# Nanobody mutations against a DUF4362 domain-containing protein from Bacillales

Target: MLLGCQQENETSNPKKIYSTEDVKESDVVDRHGEISNIDIFETFIDHVRSGVKDEIRISVYTTEGDPIFHNLNYDVNKIQYTYDNSQDVYAGTGKGKESTSCSNIESRNTENGVEYYLTECTSEVGNSFYFRVSN

Starting nanobody, numbered sequentially: QVQLQESGGGLVQAGGSLRLSCAASRSIVYINVMNWYRQPPGMQRELVATIASAGYIEYADSVKGRFTISRDRARNTVYLQMNSLKPEDTGVYYCNAFNISSKTGREYDYWGQGTQVTVSS

Predicted structure:
């Protein structure tokens, strides 16, 4: 007779989603189109174009007030992108972190600003990054 | 391939409200931009509202302050809350998804079948 089952622990704990580590003062923060610390993003773009390592996080608030994190880590060869909705109370079964490796970050001009997106990614996770910097 | 299905249209009195839903067959997290368009009777289709995956929300001037676009990432659904409806809001409302594939660079443009909204005076 087999004895002993280990129950896999659930990782969700609603009380921990309010930790002070969720959104940092060094983040690029997008509150429904109002962007803070845009200079950090612009410096990252300059560093990618000049072959200098850099890492940033862009925190985008949902309409419900939860942050979704977009981490971009340029290691001179590739941009490592992580999409993190762990703090999105309304994410459902898709909650968690997903990552992909991309060759470039590119832009397109629009009437209302410059839109940035990732290219030559190993997976469609890269599509989660579509970031507009307003004029 | 993304399939989009609109619902929530109907007949409503001027000043009333409706909420439209657009269910996507794939995760909306990987779609760059979701849009609502409308086609008034006898007119060309026009953009109403836009929501991007990591950026912005925009509205046509004619609906600002009355309409709100939002999304439910768990249900892969985009909403259009329409308040203070006017007879000129009458038309077929279409959900649209736009994507530049981060893998291939290809552009994809997907449309739903539409849902009728009729606002009587």
């Amino acid at each position: 007779m087999l004895l002993g089952c280990q129950q896999e622990n659930e990782t969700s704990n609603p009380k921990k989603i309010y930790s002070t580590e969720d959104v940092k003062e060094s983040d690029v923060v997008d509150r429904h189109g109002e962007i803070s610390n845009i200079d950090i993003f612009e410096t990252f773009i300059d560093h990618v174009r000049s072959g200098v390592k850099d890492e940033i996080r862009i925190s985008v608030y949902t309409t419900e007030g939860d942050p979704i994190f977009h981490n971009l880590n340029y290691d001179v060869n590739k941009i490592q992108y992580t999409y993190d909705n762990s703090q999105d109370v309304y994410a459902g079964t898709g909650k968690g972190k997903e990552s992909t490796s991309c060759s470039n970050i590119e832009s397109r001009n629009t009437e209302n600003g410059v839109e940035y997106y990732l290219t030559e990614c190993t997976s469609e996770v890269g599509n989660s990054f579509y970031f507009r910097v307003s004029n | 391939q993304v399939q989009l299905q609109e619902s929530g249209g109907g007949l409503v009195q001027a000043g009333g409200s409706l909420r439209l839903s657009c269910a996507a067959s794939r995760s909306i997290v990987y779609i760059n931009v979701m849009n609502w368009y409308r086609q008034p009777p006898g007119m060309q289709r026009e953009l109403v509202a836009t929501i991007a995956s990591a950026g912005y929300i925009e509205y046509a001037d004619s609906v600002k302050g009355r309409f709100t676009i939002s999304r439910d990432r768990a249900r892969n659904t985009v909403y259009l809350q329409m308040n203070s409806l006017k007879p000129e809001d009458t038309g077929v409302y279409y959900c649209n998804a736009f994507n530049i594939s981060s893998k291939t660079g290809r552009e994809y443009d997907y449309w739903g079948q539409g849902t009728q909204v009729t606002v009587s005076s």

All structures and outcomes here are computed predictions and may not match real binding.

## Round 1: N32S

Does N32S show enhanced predicted affinity over the starting design, our baseline? No, it is diminished.

In the binder's CDR1, N32 hydrogen-bonds to the backbone of target N127 and rests against target Y130. Serine keeps the ring contact but loses the bond, perhaps because it is too short.

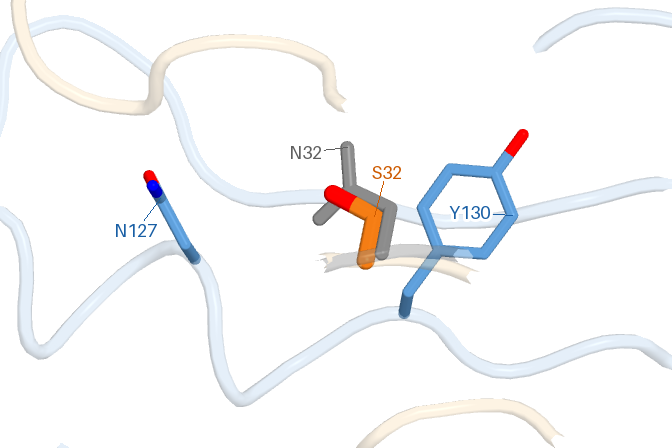
N32S beside target N127 and Y130, with the old side chain gray, the new one orange and target residues blue. Throughout, dashed lines are the polar contacts of just the one model drawn; the discussion ignores those that don't recur across predictions.

## Round 2: S101T

If we introduce S101T, should we expect the binder to improve? No, expect a steep decline.

Binder S101, in CDR3, only grazes target N127. Threonine adds just a methyl group, yet no reliable complex is predicted. The loop may have little room for a larger side chain.

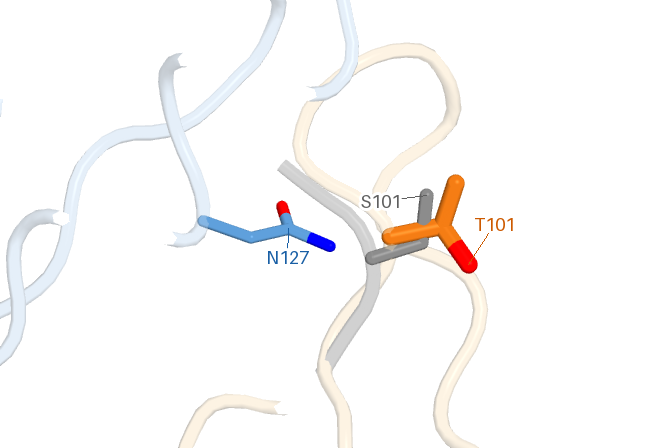
S101T beside target N127.

## Round 3: K103R

Would K103R be predicted to bind better or worse than the baseline? Much worse.

In CDR3, K103 lies against target T122 and S123. Arginine keeps the charge but touches target E124 instead, while binder R26 loses its salt bridge to that glutamate and binder V29 loses its contacts. Positive charge alone seems insufficient here.

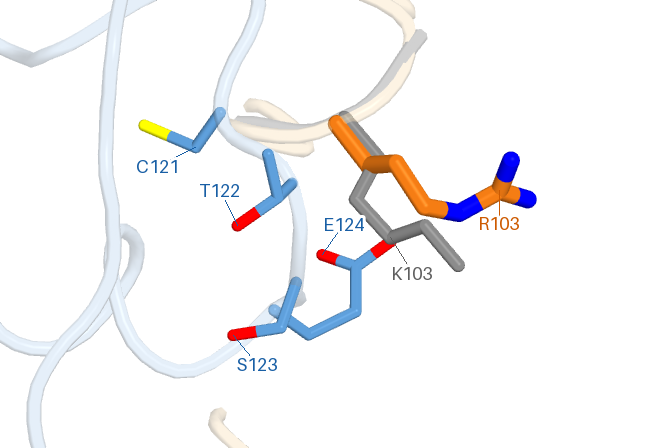
K103R with target C121, T122, S123 and E124.

## Round 4: K103G

Relative to the baseline, is K103G modelled as a tighter or a looser binder? Far looser.

Glycine removes the side chain that meets target T122 and S123, and the binder can no longer be placed confidently. Lost packing and a more flexible CDR3 could both contribute.

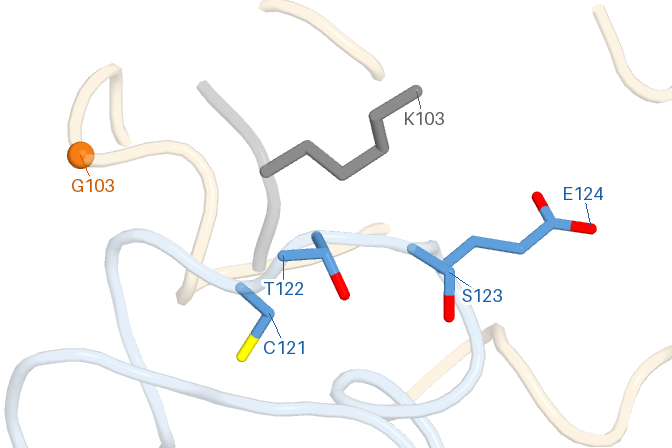
K103G laid onto the baseline pose, near target C121 through E124.

## Round 5: F98E

Is F98E worth synthesizing for tighter binding? No, it is predicted to bind much worse.

The CDR3 phenylalanine brushes target R108 and Y130. Glutamate could in principle pair with that arginine, but finds no stable contact. Binder R26 also loses its salt bridge. The ring may help support the loop.

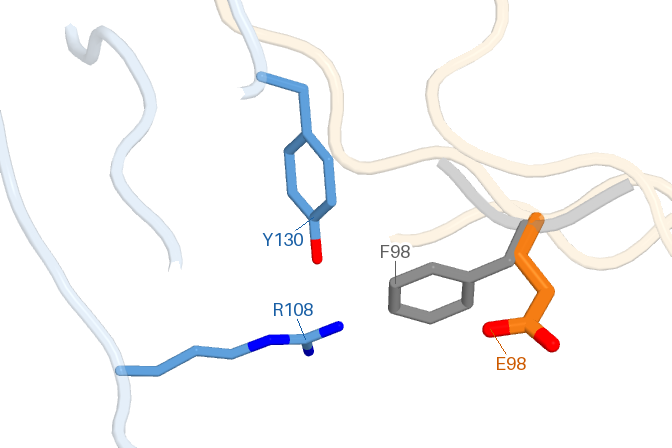
F98E with target R108 and Y130.

## Round 6: A54V

Does A54V show enhanced computed affinity over the baseline? No, it is comparable, so alanine stays.

In CDR2, A54 touches target Y130 and shares a backbone hydrogen bond with it. Valine extends the packing to target V60, F129 and F131, but that bond disappears, as do bonds from binder N99 and I100 to target N127. The gains and losses may cancel.

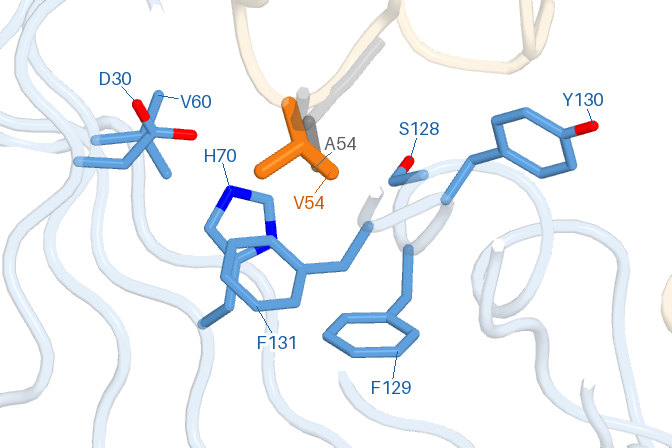
A54V among target V60, F129, Y130 and F131.

## Round 7: A52L

If we introduce A52L, should we expect the binder to improve? Yes, improvement is expected, and this becomes the baseline.

In CDR2, A52 scarcely reaches target Y130. Leucine nestles against target Y130 and R132, plausibly matching the ring and the arginine's hydrocarbon stem. The binder also shifts: its N32 and S53 gain hydrogen bonds to target N127, while its R26 loses the salt bridge to target E124.

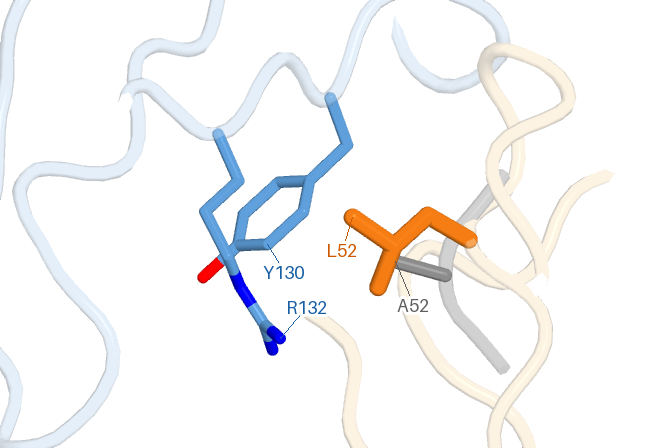
A52L with target Y130 and R132.

## Round 8: Y56D

Would the Y56D variant be predicted to bind the target better or worse than the A52L baseline? Far worse.

In the shifted pose, Y56 of CDR2 leans on target H32 and G33. With aspartate, no dependable binding arrangement emerges. A short, charged side chain probably cannot replace the ring's broad surface.

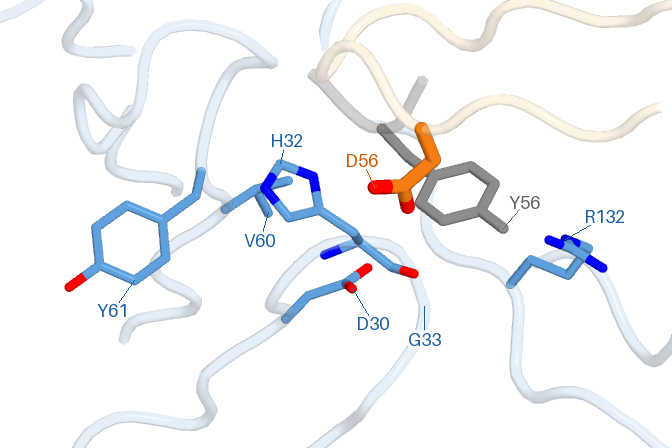
Y56D near target D30, H32, G33 and R132.

## Round 9: L52Y

Relative to the baseline, is L52Y a tighter or a looser binder in the prediction? Much looser.

Tyrosine retains leucine's contacts with target Y130 and R132 and adds a hydrogen bond to target E115, although binder N32 loses one to target N127. These contacts do not explain so large a drop, but the ring may be too bulky.

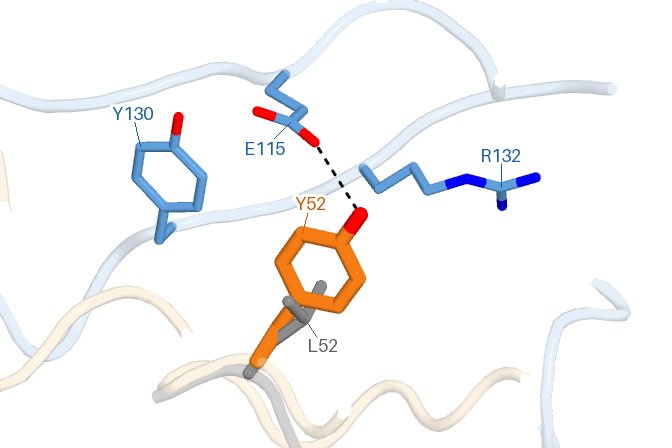
L52Y with target E115, Y130 and R132.

## Round 10: S101R

Is S101R worth making if the goal is tighter binding? No, it is expected to bind far worse.

A long, charged arginine replaces the serine that skims target N127, leaving the binder's placement uncertain. Together with S101T, this suggests that the position needs to stay small.

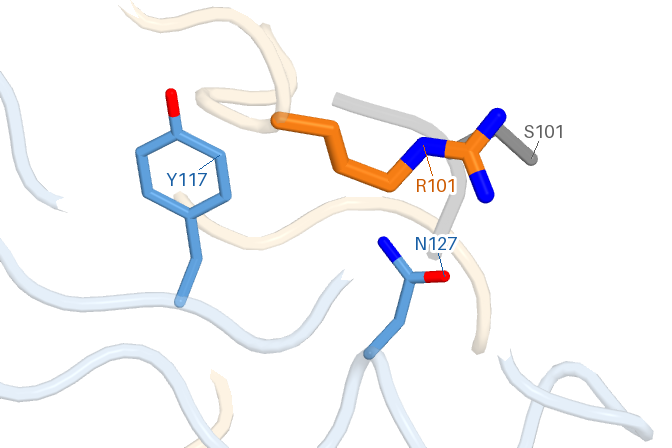
S101R laid onto the baseline pose, near target Y117 and N127.

## Round 11: G55V

Does G55V show enhanced predicted affinity over the baseline? No, it is greatly diminished.

G55 in CDR2 lightly touches target V60, Y61, T62 and I68. Valine presses against target V60, but binder S53 loses its bond to the backbone of target N127 and its packing against target S128. The added bulk may displace the loop.

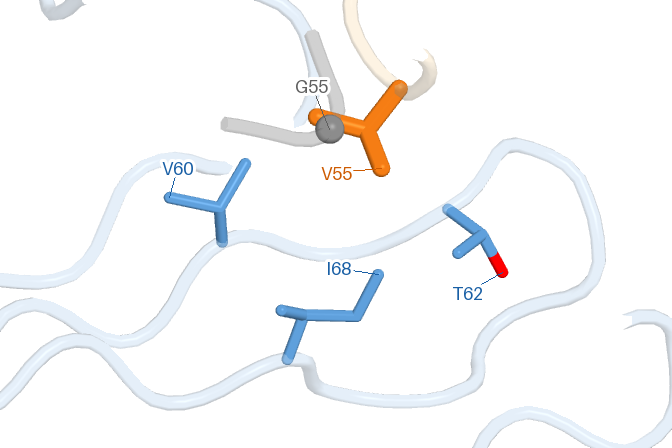
G55V with target V60, T62 and I68.

## Round 12: K103G

If we introduce K103G with A52L in place, should we expect improvement? No, expect a sharp decline again.

The lysine now lies along target T122, S123 and E124, and removing it once more leaves no convincing complex. This side chain appears important in both poses.

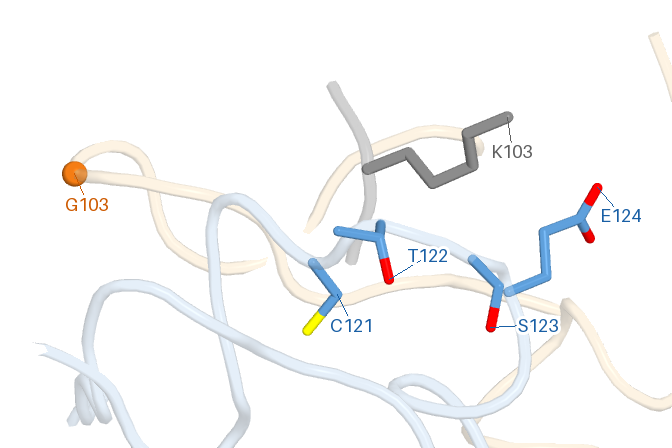
K103G laid onto the baseline pose, beside target C121 through E124.

## Round 13: R106D

Would R106D be expected to bind better or worse than the baseline? Better, so it joins A52L in the baseline.

Neither side chain at this CDR3 position makes a lasting target contact. Elsewhere, binder A54 gains packing against target F131, and binder N32 loses a hydrogen bond to target N127. The contacts offer no clear explanation, though altered charge or loop shape might matter.

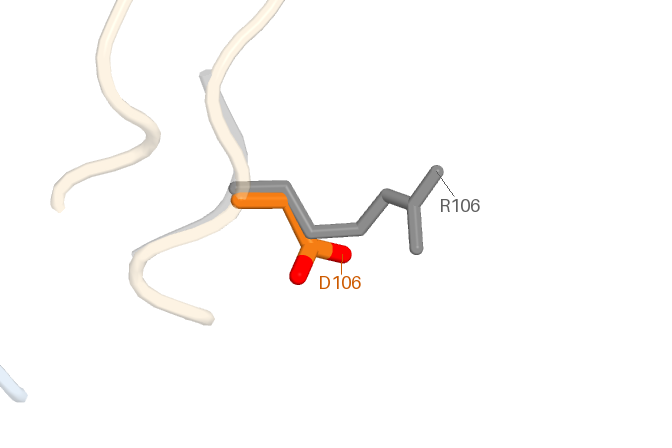
R106D, with no target residue close enough to draw.

## Round 14: N32S

Relative to the A52L/R106D baseline, is N32S modelled as tighter or looser? Neither; predicted affinity is about the same, and asparagine stays.

Serine again keeps the contact with target Y130 and gives up the bond to the backbone of target N127. That loss may matter less now that binder S53 also holds this backbone.

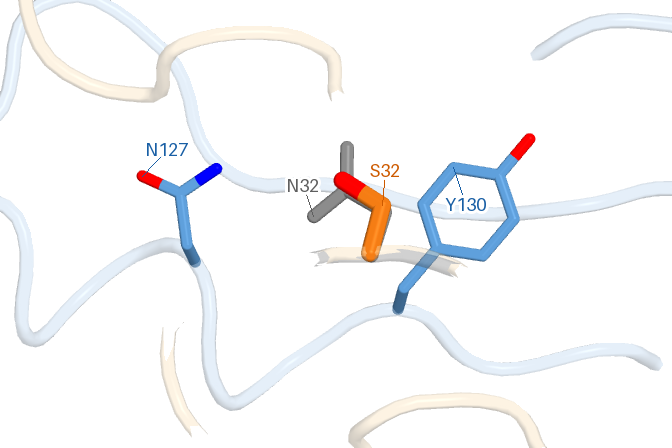
N32S with target N127 and Y130.

## Round 15: S53M

Is S53M worth synthesizing for tighter binding? No, its predicted binding is much weaker.

S53 in CDR2 hydrogen-bonds to the target backbone at N127, S128 and Y130. Methionine lacks the hydroxyl and makes no persistent contact. Neighboring binder A54 also loses its bonds to target H70 and S128, suggesting that the serine anchors this stretch.

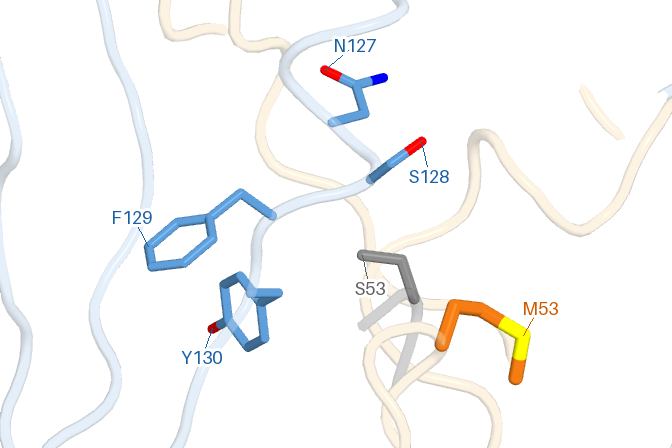
S53M with target N127, S128, F129 and Y130.

## Round 16: N32E

Does N32E show enhanced modelled affinity over the baseline? No, it is sharply diminished.

Glutamate touches target N127 and Y130 but lacks asparagine's hydrogen bond to the target backbone. Serine loses that bond with little effect on this same baseline, so the extra length or negative charge is the likelier problem.

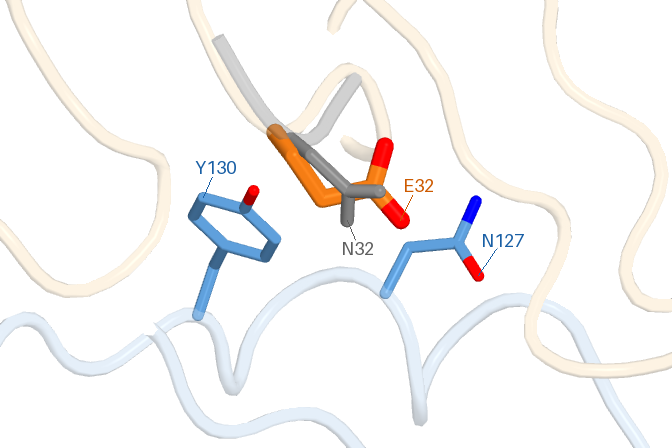
N32E with target N127 and Y130.

## Round 17: G55T

If we introduce G55T, should we expect the binder to improve? No, expect a large decline.

Like glycine, threonine only brushes the target around V60, Y61 and I68. However, binder S53 loses its bond to target Y130, and binder A54 loses those to target H70 and S128. As with valine, a branched side chain seems to disturb its neighbors.

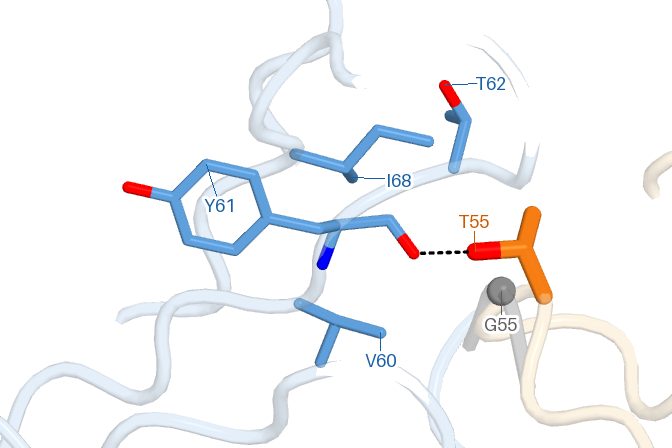
G55T with target V60, Y61, T62 and I68.

## A52L/R106D and what this target wants

The best design carries the mutations A52L/R106D. It is predicted to bind far better than the start, with a confidently modelled interface.

Final nanobody: QVQLQESGGGLVQAGGSLRLSCAASRSIVYINVMNWYRQPPGMQRELVATILSAGYIEYADSVKGRFTISRDRARNTVYLQMNSLKPEDTGVYYCNAFNISSKTGDEYDYWGQGTQVTVSS

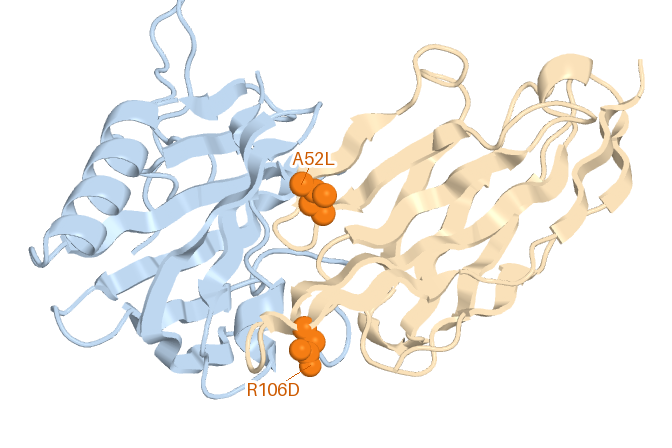
The final complex, with the target pale blue, the binder pale orange and the A52L/R106D side chains as orange spheres.

The predictions favor a binder that hydrogen-bonds to the target backbone between E120 and Y130 and covers the nearby side chains. In CDR2, they favor a medium-sized hydrophobic leucine at 52 against target Y130 and R132, a small hydroxyl at 53, glycine at 55 and an aromatic ring at 56. Position 54 accepts alanine or valine, at least in the starting design.

In CDR3, they favor a small serine at 101, phenylalanine at 98, lysine at 103 against target T122 and S123, and aspartate over arginine at 106. In CDR1, position 32 suits asparagine, with serine tolerated in the final design.

Binder S102 bonds extensively to the target backbone, binder Y30 hydrogen-bonds to target E98, and binder E58 forms a salt bridge with target R132, although no round tests these positions.

The predictions disfavor larger side chains at binder positions 53, 55 and 101, acidic ones at 32, 56 and 98, tyrosine at 52, and arginine or glycine at 103. They also give little reward for extra packing that costs neighboring hydrogen bonds.